Researcher: The target is a conserved protein from Sulfolobus acidocaldarius, with this sequence: MSELLKPGERERNEIIAYIQVLLDYLNDFISKHRSELIKLGVMSRLLKNISFISMHKYSPEIYMGEYWDEIVSVMNTLKKDPQLEKEIVEMNDILEKISELRKSFLQ

The starting design is a nanobody, numbered sequentially along its chain: QVKLEESGGGLVQAGGSLRLSCAASGSTDTILLRGWFRQAPGKEREFVADILLSLGITYYADSVKGRFTIYRDNYKNTVYLQMNSLKPEDTAVYYCNALDDDGDREYWGQGTQVTVSS

Modelled complex:
């Protein structure tokens, strides 16, 4: 039953839940900062990864490698922009939770 | 090369509706976003709406949410902006835009005038 989930299945389900929260944040963030994201040169990178993750949301084994690394890389670039820092900080807790779950999932 | 051609602009009374069209031609396989910006006289060009072509996810400026709808026809390689409940402050030249996968390269149309009379 639910208490008999295999190792990794709990992490899978938690990753999926946190990924949905992250995607909702990113959609609002992109809507608010379109011109700035294009000026910083990260918009196409962000959109490609969002598209791939959204398409495969229920199969995190597909995107928790290089696509996740790319999202983290873009977020680290955005942290350096004073106008965006506050909103990136709000996403940090979600990113850290996913990163911790990822370690167990990719073992 | 991508070419964008707008149509559908015109004069309309406040409260009315218009539909803008943006046809794309050329090498469009790598286009990620299609959208609309607008520029009123003496103002900076501002974002209106985008559509992410891969998933159909839409993005809107706050000033147009609930009134404007962006949608696409992939067979005609055309993106539309349905503008309802138009207000005089919507008066502007509307430009369609495409964002390419390659280095965040943008393409712009020539613009179409929308004038909303009170």
């Amino acid at each position: 039953m639910s208490e008999l989930l295999k190792p990794g299945e709990r992490e899978r389900n938690e990753i999926i839940a946190y990924i949905q929260v992250l995607l909702d944040y990113l959609n609002d963030f992109i809507s608010k900062h379109r011109s700035e994201l294009i000026k910083l040169g990260v918009m196409s990178r962000l959109l490609k990864n969002i598209s791939f993750i959204s398409m495969h949301k229920y199969s995190p084994e597909i995107y928790m490698g290089e696509y996740w690394d790319e999202i983290v890389s873009v977020m680290n670039t955005l942290k350096k922009d004073p106008q965006l820092e506050k909103e990136i900080v709000e996403m940090n807790d979600i990113l850290e939770k996913i990163s911790e779950l990822r370690k167990s999932f990719l073992q | 090369q991508v070419k964008l051609e707008e149509s559908g602009g015109g004069l309309v009374q406040a409260g009315g509706s218009l539909r803008l069209s943006c046809a794309a031609s050329g090498s469009t396989d790598t286009i990620l976003l299609r959208g609309w910006f607008r520029q009123a006289p003496g103002k900076e060009r501002e974002f209106v709406a985008d559509i992410l072509l891969s998933l159909g996810i839409t993005y809107y400026a706050d000033s147009v949410k609930g009134r404007f709808t962006i949608y696409r026809d992939n067979y005609k390689n055309t993106v539309y902006l349905q503008m309802n409940s138009l207000k005089p402050e919507d008066t502007a030249v509307y430009y369609c835009n495409a964002l390419d996968d390659d280095g965040d390269r943008e393409y712009w149309g020539q613009g179409t005038q929308v004038t909303v009379s009170s």

How does it sit?

Modeller: Every structure and outcome here is a prediction from modelled interfaces, with nothing measured. The nanobody lies across a mostly helical surface. Its D50, N97 and E106 make polar contacts with target R34, which framework residues F37 and F47 flank. Binder L33 and L52 meet target L47, while binder D104 hydrogen-bonds to the target backbone from V42 to S44.

Researcher: What does L52→I/S54→L do in the binder's CDR2?

Modeller: Predicted binding is essentially unchanged, so the start remains the running best. Isoleucine keeps the contact with target L47. Leucine gives up serine's hydrogen bond to target S51 but rests against S51 and M55, and binder Y59 gains a hydrogen bond to target N27. These exchanges may roughly cancel.

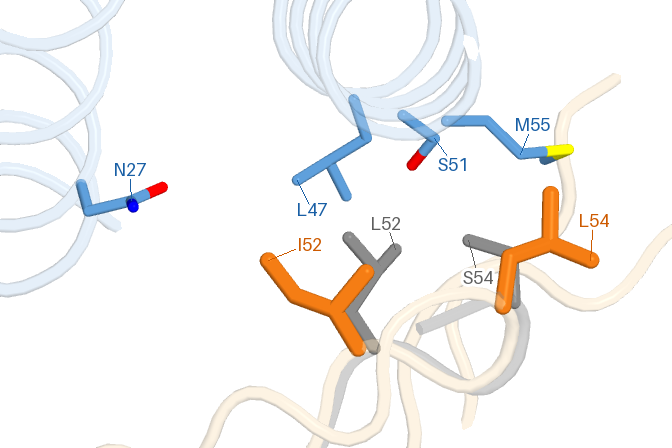
L52→I/S54→L near target N27, L47, S51 and M55, with old side chains gray, new ones orange and target residues blue. The close-ups each come from a single predicted structure, whose polar contacts are dashed; the text follows the consensus of the predictions, so the two can differ.

Researcher: And D29→S/G103→D, in CDR1 and CDR3?

Modeller: This step is predicted to be harmless, though it is not kept. Neither position holds the target steadily, before or after. Hydrogen bonds appear from binder Y59 to target N27 and from the binder's D101 backbone to target S44, without a clear benefit.

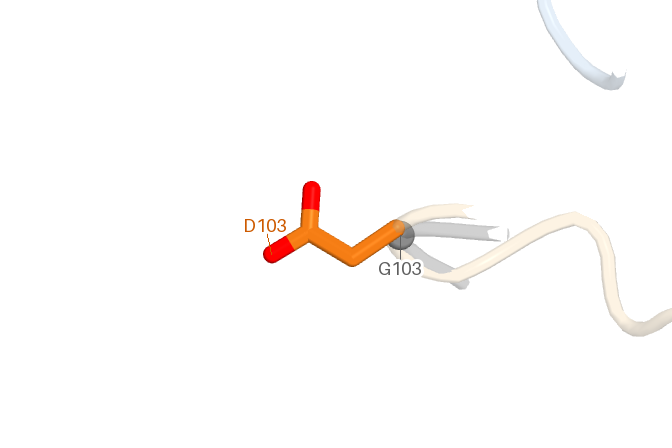
G103→D, with no target residue close enough to draw.

Researcher: What about L52→N/E106→N?

Modeller: Predicted binding is reduced. Binder L52 offered a nonpolar surface to target L47, while E106 in CDR3 formed a salt bridge with target R34 and touched I38. Asparagine supplies neither a greasy surface nor a charge, but the mutant cannot be placed reliably, so either loss could matter.

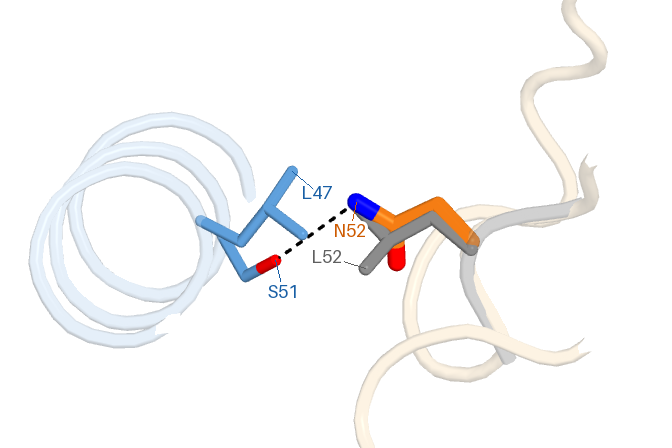
L52→N beside target L47 and S51.

Researcher: How does L52→Y/I57→T fare in CDR2?

Modeller: The pair is predicted to be harmful. Tyrosine still lies against target L47, as leucine did, and position 57 goes from grazing target N27 to having no lasting contact. Such small contact changes do not explain the decline.

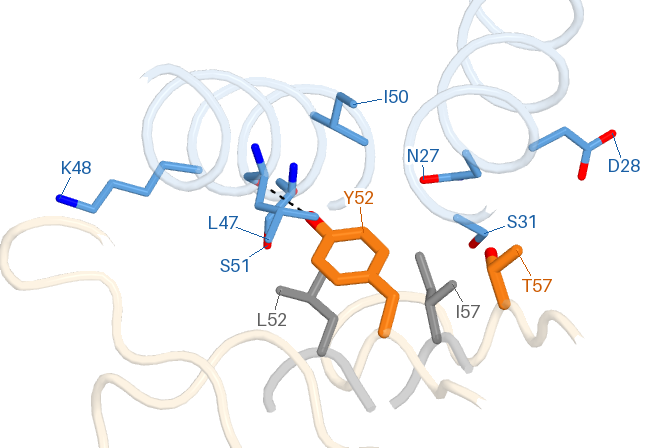
L52→Y/I57→T with target residues including N27, L47, I50 and S51.

Researcher: Suppose the binder takes D50→N/D104→G.

Modeller: Predicted binding is greatly reduced, and the model finds no dependable arrangement. Asparagine removes the charge that paired CDR2's D50 with target R34. Glycine removes the CDR3 side chain that bonded to the target's V42, M43 and S44 backbone and to S44's side chain. Both polar anchors change together, so their costs cannot be separated.

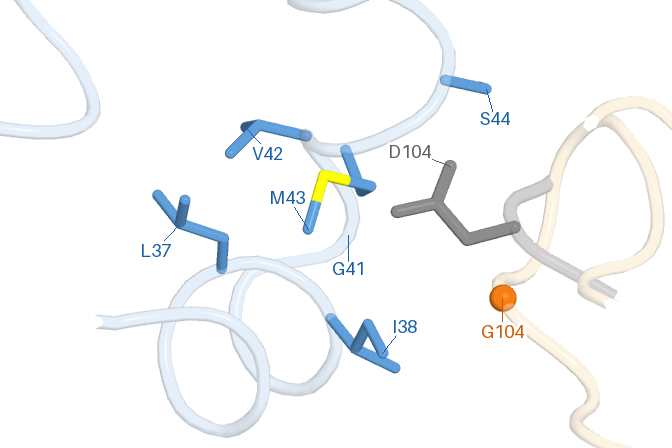
D104→G beside target G41, V42, M43 and S44.

Researcher: What happens with D50→N/Y59→Q?

Modeller: This is also predicted to be harmful, though less severely. Besides neutralising the partner of target R34, it removes the CDR2 ring that covered target I30 and S31. The new contacts are uncertain. Since D50→N is shared, the milder decline suggests that the previous step's D104→G costs more than Y59→Q.

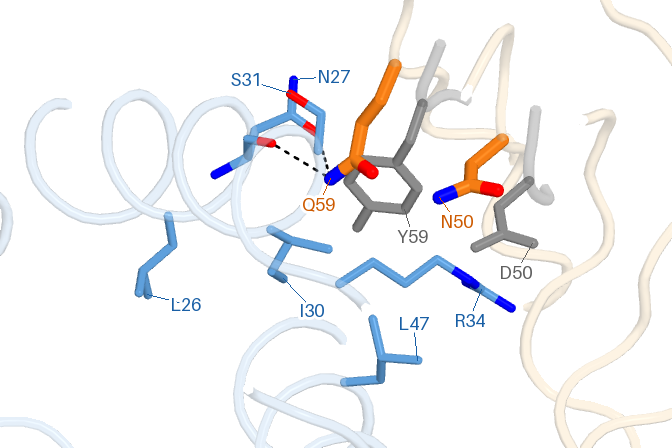
D50→N/Y59→Q with target residues including I30, S31 and R34.

Researcher: And D50→E/N97→M?

Modeller: Predicted binding is reduced here too, with no trustworthy pose. Glutamate keeps the charge but extends it farther, perhaps spoiling the geometry with target R34. Methionine, in CDR3, cannot replace asparagine's hydrogen bond to that same arginine. Either mutation could be responsible.

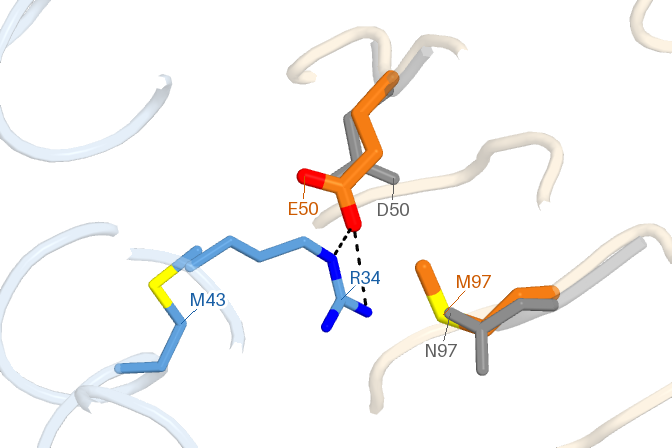
D50→E/N97→M near target R34 and M43.

Researcher: Within CDR3, what does D100→Q/D104→N do?

Modeller: It is predicted to be very harmful, and the binder's placement becomes uncertain. Its D100 only brushed target S44, which makes D104 the likelier cause. Target V42 to S44 begin a helix, where exposed backbone NH groups suit a negative carboxylate. Asparagine has a similar shape but lacks the charge and swaps an acceptor for a donor.

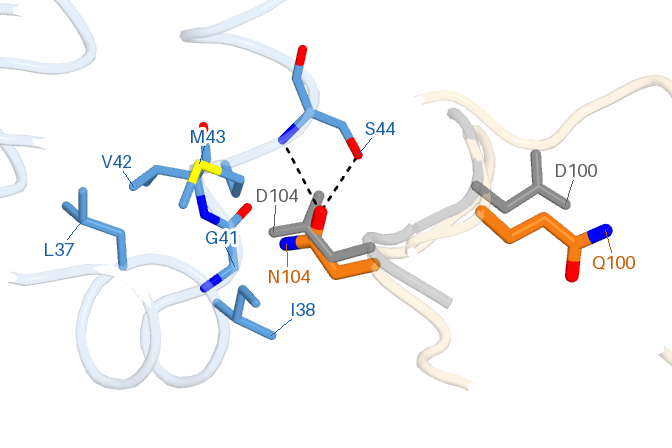
D100→Q/D104→N near target G41, V42, M43 and S44.

Researcher: How about D50→W/L52→I?

Modeller: The step is predicted to be harmful. Tryptophan spreads over target I30, S31, R34 and M43, isoleucine stays on target L47, and binder L55 reaches target M55. However, the salt bridge from position 50 disappears, and binder F47 loses target R34. L52→I was tolerated in an earlier pair, so the likely lesson is that extra surface does not replace this charge pairing.

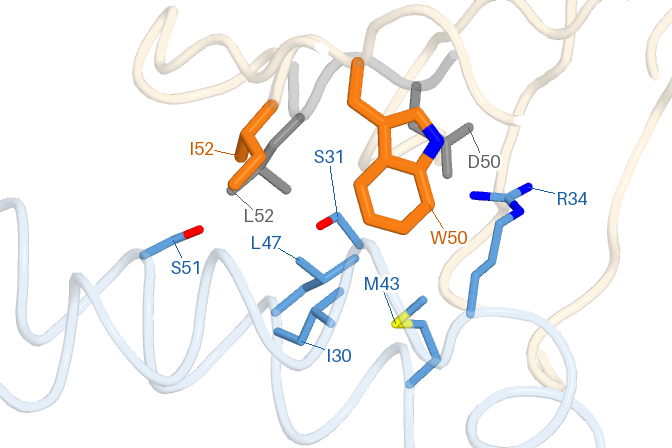
D50→W/L52→I with target residues including I30, R34, M43 and L47.

Researcher: What comes of L33→W/L55→N?

Modeller: Predicted binding is sharply reduced. Binder L33, in CDR1, sat against target L47, whereas binder L55, in CDR2, only skimmed target S51 and S54. Tryptophan may be too bulky for the space at 33, although no reliable structure emerges to show a clash.

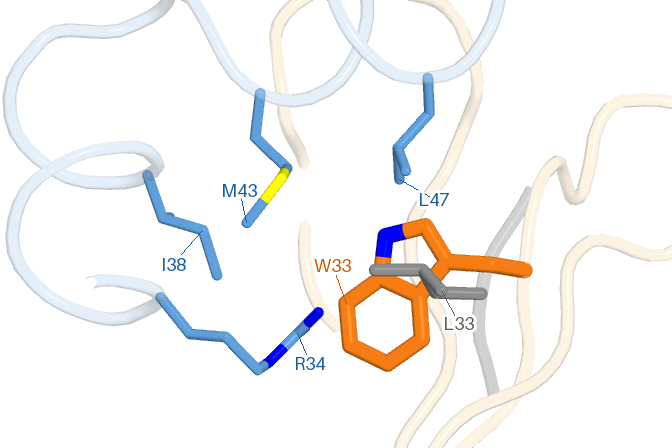
L33→W among target R34, I38, M43 and L47.

Researcher: And L33→Q/S54→K?

Modeller: Again predicted binding is greatly reduced, with the pose unresolved. Glutamine puts a polar group where leucine met target L47, and lysine replaces the serine bonded to target S51. Both substitutions at binder 33 accompany large losses, suggesting a need for a nonpolar side chain of moderate size, though neither appears alone.

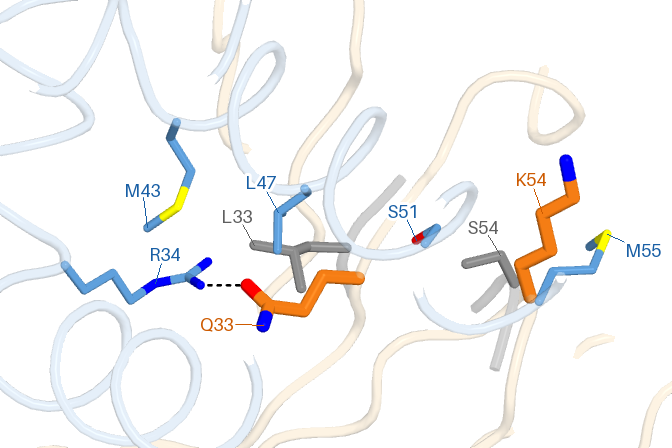
L33→Q/S54→K with target residues including M43, L47 and S51.

Researcher: What does L52→F/I57→T give?

Modeller: Predicted binding is improved, and this becomes the running best. Phenylalanine keeps target L47 and extends to I50 and S51, while threonine grazes target N27 much as isoleucine did. The earlier L52→Y/I57→T differs only by a hydroxyl, which isolates the advantage of phenylalanine over tyrosine. That hydroxyl may crowd the site or be costly to bury.

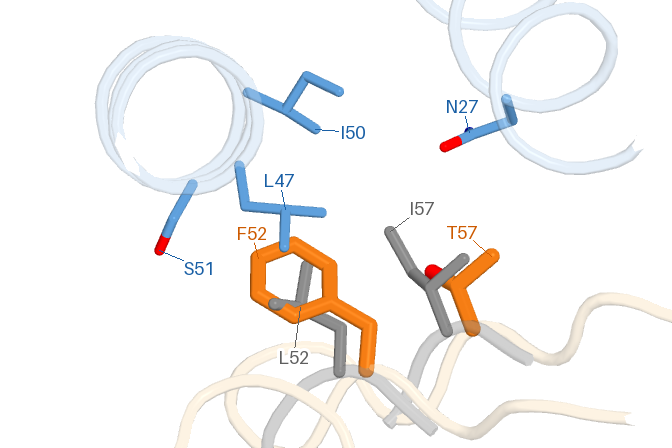
L52→F/I57→T beside target N27, L47, I50 and S51.

Researcher: On that background, what about Y59→A/D104→N?

Modeller: The pair is predicted to be severely harmful and is dropped. In the running best, binder Y59 hydrogen-bonds to target N27 and covers I30 and S31, a reach alanine lacks. D104→N again neutralises the group facing the target helix's start. Without a credible pose, the loss cannot be divided between them.

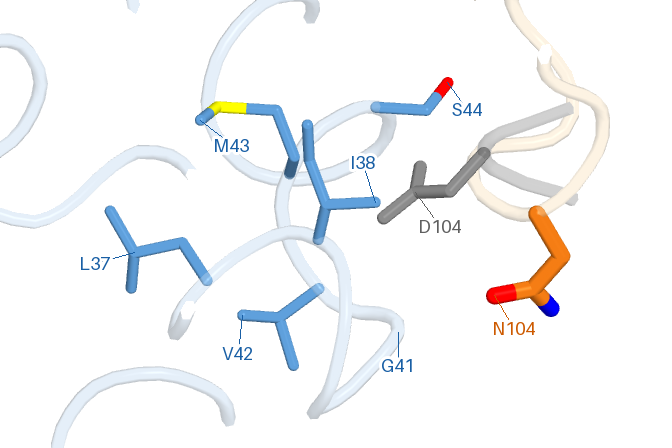
D104→N beside target G41, V42, M43 and S44.

Researcher: How does N97→S/E106→Q turn out in CDR3?

Modeller: It is predicted to be helpful, and both mutations join the running best. Serine loses the hydrogen bond to target R34, and glutamine replaces a salt bridge with only glancing contact at R34 and I38. Meanwhile binder L33 gains contact with target M43. The binder may settle better, but the contacts do not fully explain the gain. Evidently R34 can spare these partners while binder D50 remains.

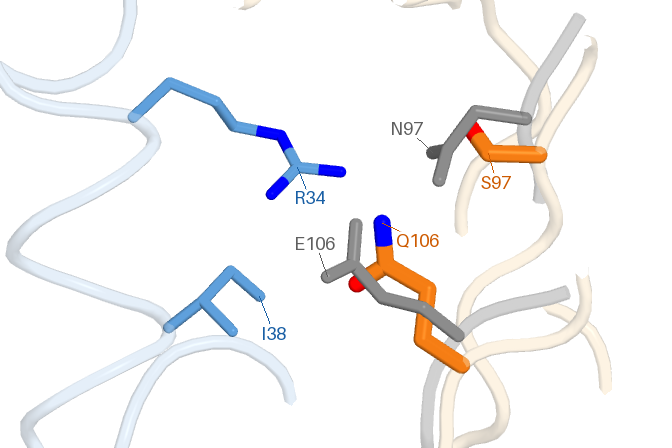
N97→S/E106→Q near target R34 and I38.

Researcher: And S54→E/R105→K?

Modeller: Predicted binding is improved, making this the running best. Binder S54 had come to make only faint contact with target S51. The longer glutamate hydrogen-bonds to it and lies against target M55, although binder L55 loses contact with target S54. Position 105 in CDR3 has no stable target contact either way, so glutamate is the more plausible contributor.

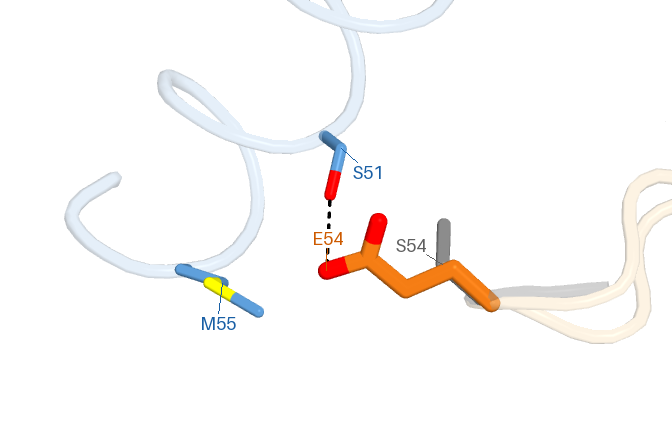
S54→E beside target S51 and M55.

Researcher: What does E54→M/D104→L do?

Modeller: Predicted binding is heavily reduced, and the running best stands. Methionine cannot reproduce glutamate's hydrogen bond to target S51, and leucine offers the target's V42 to S44 backbone nothing to bond with. No convincing pose remains. Position 54 tolerated leucine in an earlier pair, so suspicion falls mainly on D104→L.

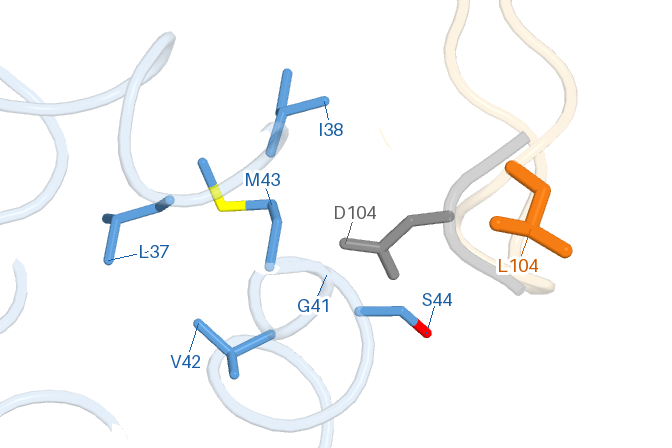
D104→L beside target G41, V42, M43 and S44.

Researcher: Which design is best overall?

Modeller: The one carrying L52→F/S54→E/I57→T/N97→S/R105→K/E106→Q. Its predicted binding is greatly improved over the start, and its interface is modelled with confidence.

Its sequence is: QVKLEESGGGLVQAGGSLRLSCAASGSTDTILLRGWFRQAPGKEREFVADIFLELGTTYYADSVKGRFTIYRDNYKNTVYLQMNSLKPEDTAVYYCSALDDDGDKQYWGQGTQVTVSS

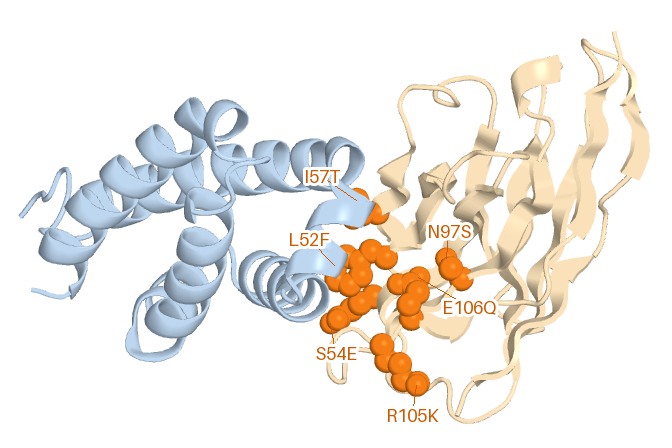
The whole final complex, with the target pale blue, the binder pale orange and side chains that differ from the start as orange spheres.

Researcher: What does this target want from a binder?

Modeller: The predictions favor aspartate at binder 104, facing the target backbone from V42 to S44, and at binder 50, pairing with target R34 alongside binder F37 and F47. Target M43 and L47 suit nonpolar partners, supplied by binder L32, L33, L99 and F52. At the edges, binder Y59 covers target N27, I30 and S31, while binder E54 bonds to target S51 and touches M55.

They argue against replacing either aspartate, putting a bulky or polar residue at binder 33, or using tyrosine at 52, although paired mutations leave most individual effects inferred. More polar contacts are not automatically better, since the smaller serine at binder 97 and neutral glutamine at 106 are favored together despite giving up bonds to target R34.